# Nanobody variants against a periplasmic mercury ion-binding protein

Target, a bacterial periplasmic mercury ion-binding protein: MNKLLTAIAAACVFSAPAWAAEQTVTLAVPGMTCGVCPITVHKALTAVPGVEKVSVNEMKKDAVVTFDNAKTNVKTLIKATADAGYPSTVVQ

Starting nanobody (both chains are numbered sequentially): QVQLVESGGGLVQAGGSLRLSCAASGSTFSILEMGWYRQAPGKQREVVATSITGGRTKYADSVKGRFTISRDNDKNTVDLQMNNLKPEDTADYYCRAFVRFPSGYIDEYWGQGTQVTVSS

Predicted complex (target, then binder):
């Protein structure tokens, strides 16, 4: 039963998973303390393949990132900001 | 929302000049950076020149001395003066802006592009 349901579900129920699983995460970026810091963070995140939209808030010191979770993940996004000099953490 | 509109592309002979212009319009905003990028057929999009408001301009090595970026902050425009054009400058040219809103959010916007073709 389980193996048969998996095959049928892949054809019928899982047609939605064939679409890119768009996911949004908020990263805290407390080190954004300079005038050009938000641009640097924005560019670092946008450069990651699979990132679809980035919005940085300089007052809240965070970045809202929409991405294709088939192409990238939150760990990769955190690494990208850290490599640019701006360590970040997930905000739930 | 912000809209970027490029103009000034076209066909030009090698050694010639073109001036590209990009105007930003829309809701209340301030611009942190404007710049020009290009993409030749089959190539990745690359930076050509950028201008940070109140700050530095930067140029790709391949265009230094030939291209000049300039801003008009009152009109929210950025221009690219392209002199001594070469066939390898043939590409679609895109305007990019980083925009600050009163909410504190900073977002990126792109224009639709303008074609530059340099014939030998």
């Amino acid at each position: 039963m389980n193996k048969l349901l998996t095959a049928i579900a892949a054809a019928c129920v899982f047609s939605a998973p064939a679409w890119a699983a768009e996911q949004t995460v908020t990263l805290a970026v407390p080190g954004m303390t300079c005038g050009v810091c938000p641009i640097t963070v924005h560019k670092a995140l946008t450069a990651v393949p699979g990132v679809e939209k980035v919005s940085v808030n300089e007052m809240k010191k965070d970045a809202v990132v929409t991405f294709d979770n088939a192409k990238t993940n939150v760990k990769t996004l955190i690494k990208a900001t850290a490599d640019a000099g701006y360590p970040s953490t997930v905000v739930q | 929302q912000v809209q970027l509109v490029e103009s000034g592309g076209g066909l030009v002979q090698a050694g010639g000049s073109l001036r590209l212009s990009c105007a930003a319009s829309g809701s209340t905003f301030s611009i942190l950076e404007m710049g020009w990028y290009r993409q030749a057929p089959g190539k990745q999009r690359e930076v050509v020149a950028t201008s940070i408001t109140g700050g530095r301009t930067k140029y790709a090595d391949s265009v230094k001395g030939r291209f000049t970026i300039s801003r008009d902050n009152d009109k929210n425009t950025v221009d690219l003066q392209m002199n001594n054009l070469k066939p390898e400058d043939t590409a679609d040219y895109y305007c990019r802006a980083f925009v600050r809103f009163p909410s504190g959010y900073i977002d990126e916007y792109w224009g639709q592009g303008t074609q530059v073709t340099v014939s030998s």

All structures and binding outcomes here were computed, and none was measured in an assay.

## 1. Tyr105Phe

Tyr105Phe, in the binder's CDR3 loop, left predicted affinity essentially unchanged. Phenylalanine rested against target Asn57 just as tyrosine had, suggesting that the hydroxyl contributed little. The starting design remained the parent sequence.

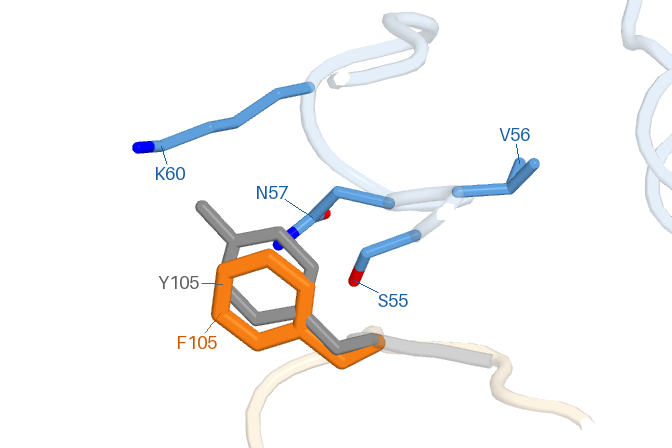
Tyr105Phe near target Ser55, Val56, Asn57 and Lys60, with the old side chain in gray, the new one in orange and target residues in blue. Each close-up shows one of several predicted models, with close polar atoms joined by dashes; the text follows the consensus of the predictions, so the two can differ.

## 2. Tyr105Thr + Glu108Ser

With Tyr105Thr + Glu108Ser, both in CDR3, the modelled interface improved. Threonine only grazed target Ser55, Val56 and Asn57, giving up the ring's packing. At binder position 108, a backbone hydrogen bond to target His42 replaced glutamate's packing on that residue, and binder Arg96 gained a hydrogen bond to target Thr46. Smaller side chains may have let the loop settle closer, although neither mutation could be credited separately. Both entered the parent sequence.

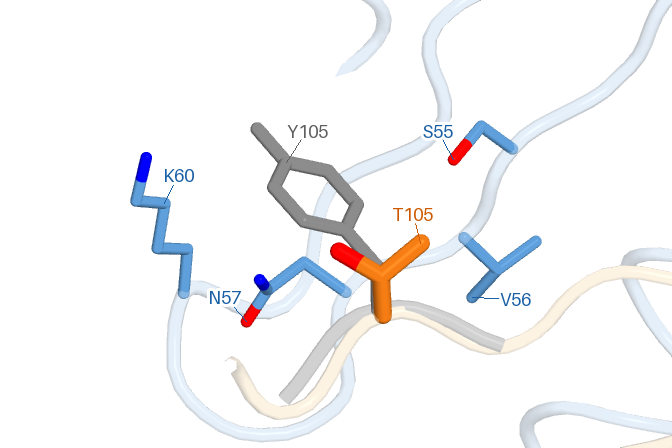
Tyr105Thr beside target Ser55, Val56, Asn57 and Lys60.

## 3. Ser103Asp

The calculation was indifferent to Ser103Asp. This CDR3 residue hydrogen-bonded to target Asn57 through its backbone before and after, which probably explains why the side chain mattered little. Serine was retained.

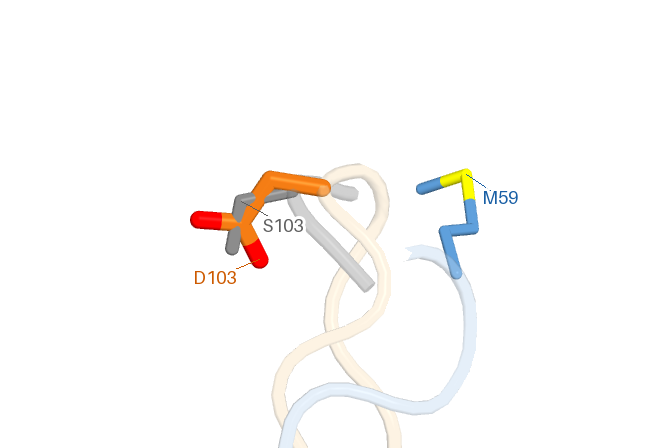
Ser103Asp with target Met59.

## 4. Asp107Arg

Asp107Arg, in CDR3, was predicted to bind worse than the parent sequence. Arginine kept aspartate's hydrogen bond to target Ser55 and added packing there, while binder Ile106 gained contact with target Val56. These contacts did not explain the decline. A positive charge may be unwelcome on a strand that also carries target Lys53. Aspartate stayed.

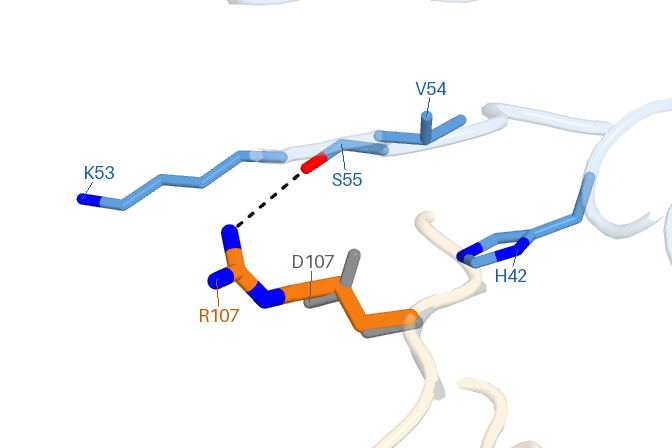
Asp107Arg near target His42, Lys53, Val54 and Ser55.

## 5. Leu32Tyr

Predicted affinity was far lower with Leu32Tyr, in CDR1. Leucine had made a hydrophobic contact with Ile39 on the target's helix, whereas the variant could not be placed reliably on the target. The larger, more polar ring may not have fitted, but no dependable structure was available to check this. The mutation was discarded.

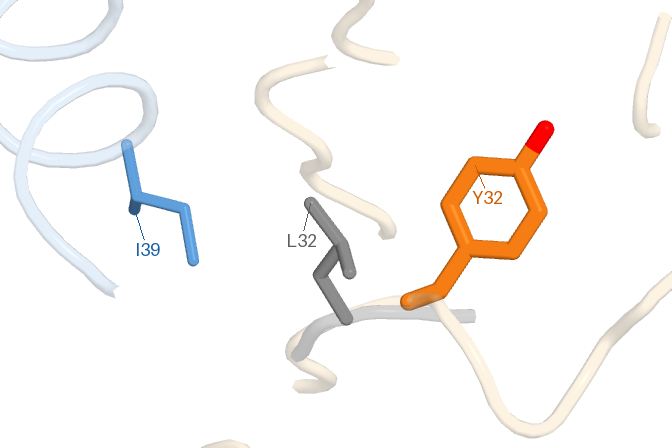
Leu32Tyr beside target Ile39, with the variant laid onto the parent's pose.

## 6. Leu32Phe + Ile106Ala

Leu32Phe + Ile106Ala was strongly disfavored by the calculation, and its binding orientation was uncertain. In the parent sequence, Leu32 touched target Ile39, while Ile106 in CDR3 lay against target Pro38 and Glu58 and formed a main-chain hydrogen bond with target Val56. Crowding at the first site, lost packing at the second, or both could have been responsible. Neither mutation was kept.

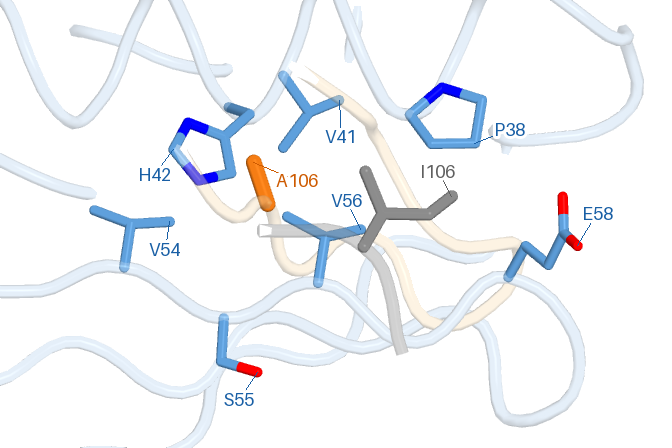
Ile106Ala among target Pro38, His42, Val56 and Glu58, with the variant laid onto the parent's pose.

## 7. Phe98Tyr + Asp107Leu

The CDR3 pair Phe98Tyr + Asp107Leu was computed to be unfavorable. Tyrosine preserved phenylalanine's packing on target Ile39, His42 and Lys43. Leucine touched target Ser55 but could not reproduce aspartate's hydrogen bond to it. Losing that polar partner was a plausible cause, though a cost from the tyrosine could not be excluded. The parent sequence stood.

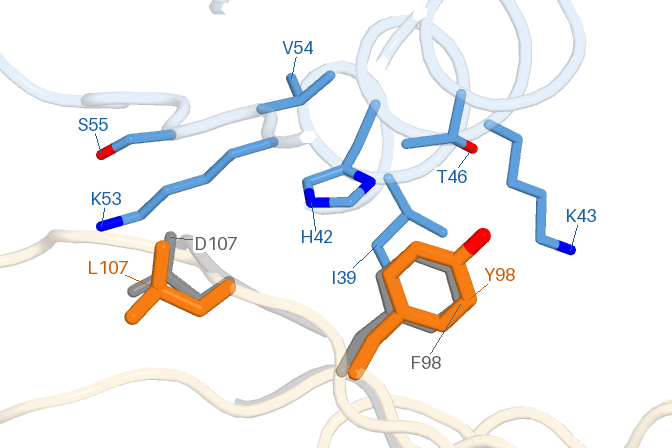
Phe98Tyr and Asp107Leu with target Ile39, His42, Lys43 and Ser55.

## 8. Thr105Asp

Thr105Asp gave higher predicted affinity than the parent sequence. Threonine had only brushed the target strand from Ser55 to Asn57, whereas aspartate hydrogen-bonded to Asn57. A short carboxylate is a good acceptor for an asparagine amide, and this bond apparently outweighed the loss of packing between binder Arg100 and target Glu58. Asp105 was carried forward.

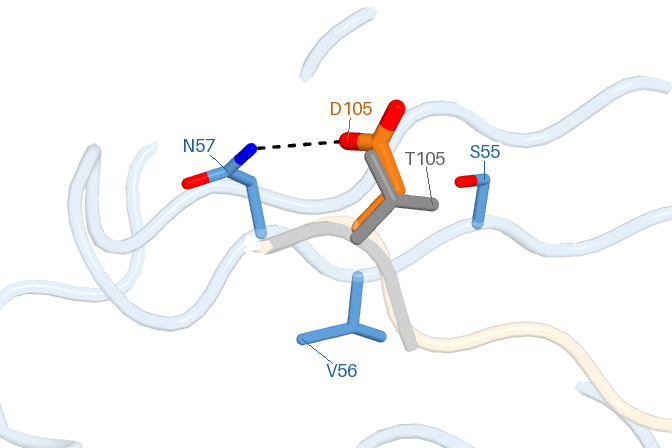
Thr105Asp alongside target Ser55, Val56 and Asn57.

## 9. Phe98His

Phe98His was predicted to bind about as well as the parent sequence. The imidazole maintained contact with target Ile39, His42 and Lys43 and added a hydrogen bond to that histidine. Binder Ile52 also picked up contact with target Val36, and binder Arg100 with target Glu58. The gains may have been offset by the cost of taking a more polar ring out of water. Phenylalanine remained.

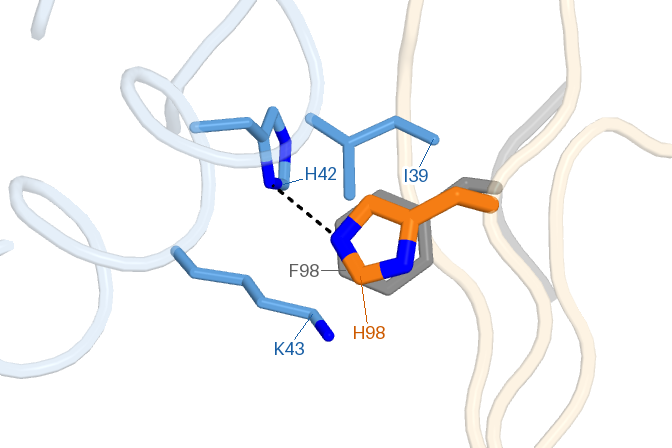
Phe98His against target Ile39, His42 and Lys43.

## 10. Ile106Ser

The modelled interface deteriorated sharply with Ile106Ser. The main-chain hydrogen bond to target Val56 survived, but isoleucine's packing against target Pro38, Val56 and Glu58 disappeared. Backbone pairing alone was evidently insufficient, and the site seemed to need a nonpolar side chain bridging the target's helix and strand. Serine was rejected.

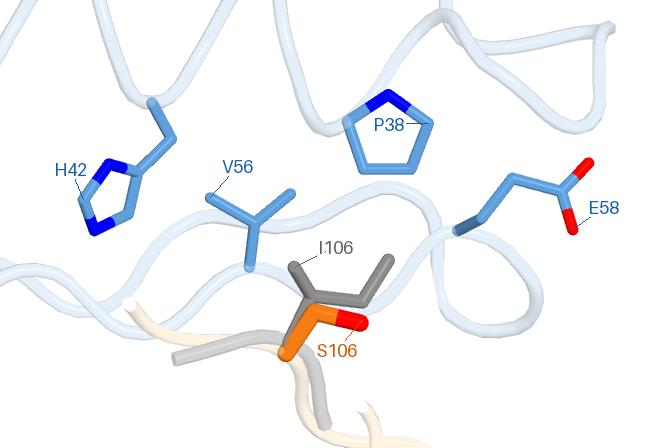
Ile106Ser among target Pro38, His42, Val56 and Glu58.

## 11. Ile106Tyr

Ile106Tyr was computed to be highly unfavorable. Tyrosine kept the main-chain bond to target Val56, lay against target Pro38, Ile39 and Glu58, and added hydrogen bonds to Glu58 and the backbone of target Gly35. However, it no longer packed against Val56, and binder Arg96 lost its bond to target Thr46. The bulky ring may have shifted the loop at a cost its new contacts could not repay. Isoleucine was retained.

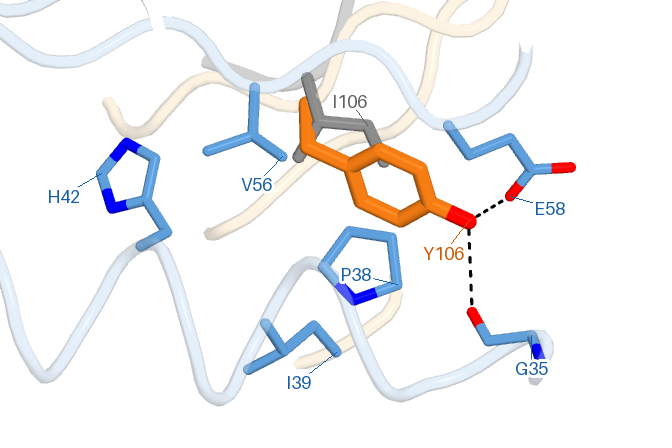
Ile106Tyr with target Gly35, Pro38, Ile39, Val56 and Glu58.

## 12. Asp105Glu

Predicted affinity was lower with Asp105Glu. The longer side chain gave up the hydrogen bond to target Asn57 and instead bonded to and rested on target Ser55, while binder Arg100 regained packing on target Glu58. Since the charge was unchanged, aspartate's advantage probably lay in its reach and geometry. Asp105 stayed in the parent sequence.

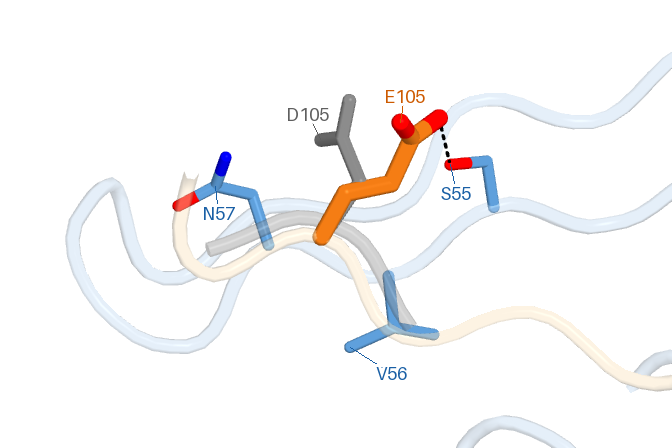
Asp105Glu next to target Ser55, Val56 and Asn57.

## 13. Ser108Asp

Ser108Asp was computed to be roughly neutral. Serine made only marginal contact with target His42 in this comparison, and aspartate packed more fully against it. That added contact brought no clear benefit, suggesting some tolerance among short polar residues here. Serine was kept.

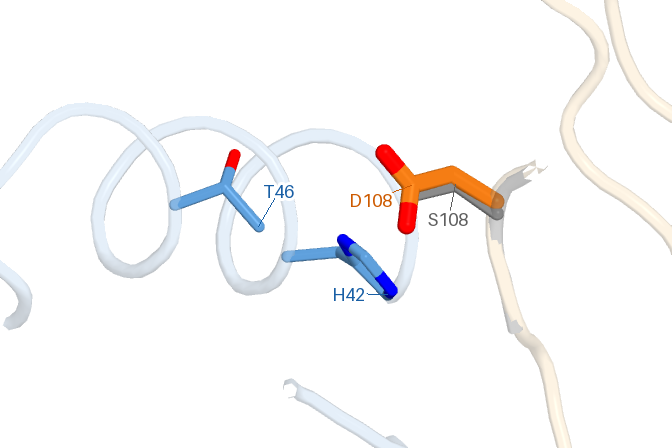
Ser108Asp near target His42 and Thr46.

## 14. Gly104His

Gly104His, in CDR3, was favored by the calculation. Glycine had offered only a main-chain hydrogen bond to target Glu58. Histidine preserved it, added a side-chain hydrogen bond to Glu58, and lay against both Glu58 and Met59 in the target's loop. Binder Arg100 also regained packing on Glu58. The imidazole appeared to engage unused surface without disturbing the backbone pairing, and His104 joined the parent sequence.

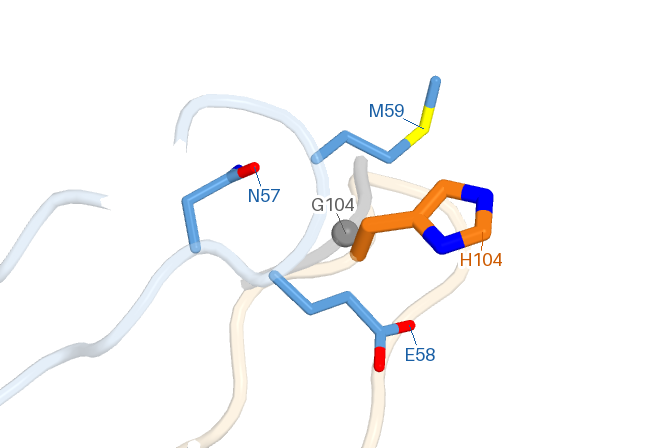
Gly104His beside target Asn57, Glu58 and Met59.

## 15. Phe98Trp + Arg100Tyr

Phe98Trp + Arg100Tyr, both in CDR3, was predicted to bind much worse. Tryptophan retained the contacts with target Ile39, His42 and Lys43 and added a hydrogen bond to His42, while binder Glu33 gained contact with target Ile39. Tyrosine still touched target Glu58, but a hydrogen bond replaced arginine's salt bridge. Binder His104 and Ile106 both lost their side-chain contacts with Glu58.

Disruption around this glutamate was a likely cause, although the two mutations' effects could not be separated. Both were dropped.

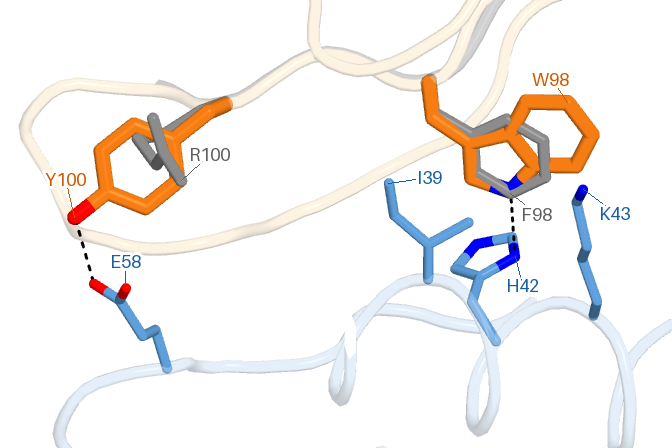
Phe98Trp and Arg100Tyr with target Ile39, His42, Lys43 and Glu58.

## 16. Ile106Leu

With Ile106Leu, the modelled interface deteriorated. Leucine kept the main-chain bond to target Val56 and the contact with target Pro38, but traded packing on target Glu58 for Ile39, His42 and Val56. Binder Glu33 gained contact with target Ile39. Meanwhile, binder Arg100 and His104 stopped packing on Glu58, and His104 lost its main-chain bond to it. Moving a single methyl branch thus seemed enough to unsettle the neighboring loop residues. Isoleucine stayed.

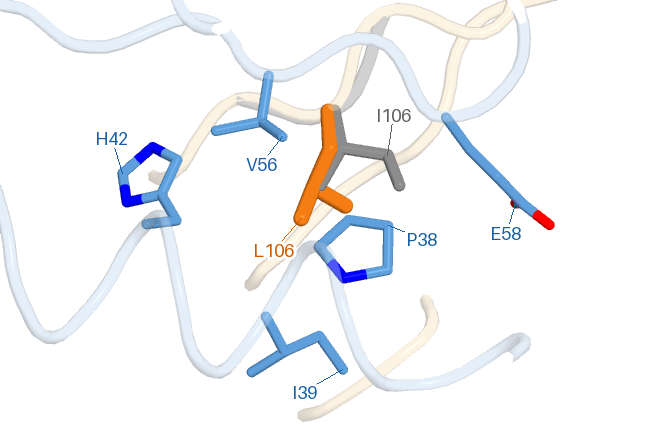
Ile106Leu among target Pro38, Ile39, His42, Val56 and Glu58.

## 17. Arg96Thr

The calculation disfavored Arg96Thr, at the base of CDR3. Arginine had hydrogen-bonded to Thr46 on the target's helix, whereas threonine made no persistent contact with the target. It was probably too short to span the gap, and arginine was retained.

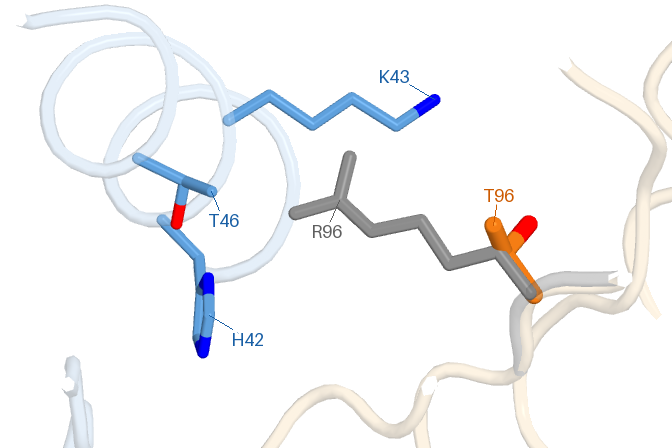
Arg96Thr with target His42, Lys43 and Thr46.

## 18. Ile106Tyr + Asp107Lys

Predicted affinity was far lower for Ile106Tyr + Asp107Lys, and no trustworthy binding arrangement emerged. The mutations replaced the isoleucine that touched target Pro38 and Glu58 and the aspartate that bonded to target Ser55. The result was consistent with the earlier penalties for tyrosine at binder position 106 and arginine at 107, though lysine's own effect was unresolved. Neither was adopted.

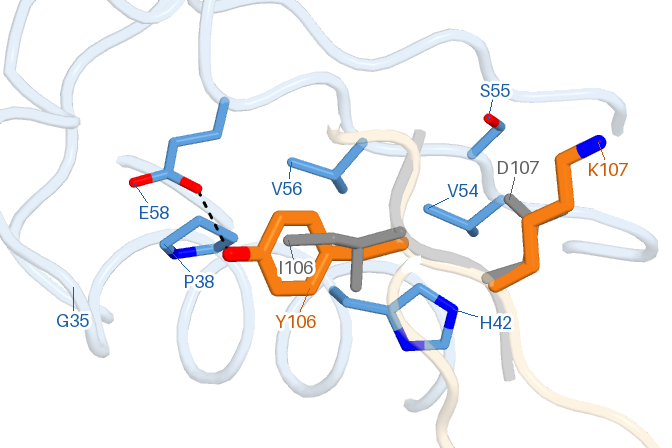
Ile106Tyr and Asp107Lys near target Pro38, Ser55, Val56 and Glu58, with the variant laid onto the parent's pose.

## Final design and the target's preferences

The best design came from variant 14 and carried Gly104His + Tyr105Asp + Glu108Ser relative to the start. It was predicted to bind far better than the starting nanobody, with a confidently modelled interface.

Final sequence: QVQLVESGGGLVQAGGSLRLSCAASGSTFSILEMGWYRQAPGKQREVVATSITGGRTKYADSVKGRFTISRDNDKNTVDLQMNNLKPEDTADYYCRAFVRFPSHDIDSYWGQGTQVTVSS

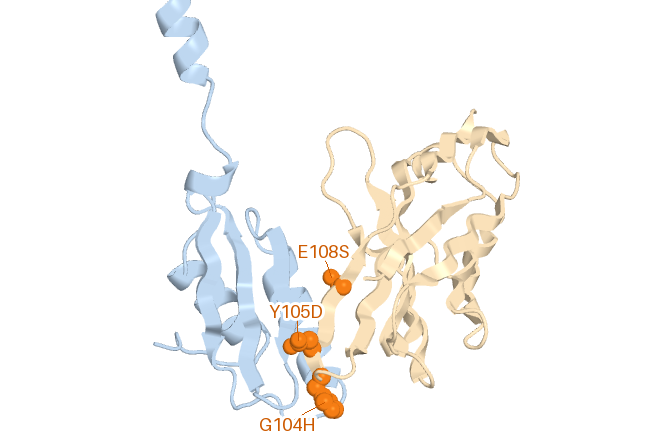
The final complex, with the target in pale blue, the binder in pale orange and the side chains that differ from the start as orange spheres.

The predictions favored a CDR3 whose backbone paired with target Val56 and Glu58 through binder positions 106 and 104. Isoleucine at 106 was preferred over smaller, larger and differently branched replacements. Around it, the calculation favored polar side chains of suitable reach: histidine at 104 for target Glu58 and Met59, aspartate at 105 for target Asn57, and aspartate at 107 for target Ser55. Binder Arg100 supplied a salt bridge to target Glu58, though it was never changed alone.

On the target's helix, the predictions favored leucine at binder position 32 against Ile39 and a long hydrogen-bond donor, arginine, at 96 for Thr46. Phenylalanine and histidine served about equally at binder position 98, across target Ile39, His42 and Lys43. Binder Glu33 formed a salt bridge with target Lys43 but was not varied. Binder positions 103 and 108 accepted either serine or aspartate.

The calculations argued against aromatic rings at binder positions 32 and 106, a longer acid at 105, a positive charge at 107, and changes that loosened the contacts around target Glu58. Extra contacts alone did not ensure higher predicted affinity. The clearest single-mutation gains added a side-chain hydrogen bond at an underused position while leaving the backbone pairing intact.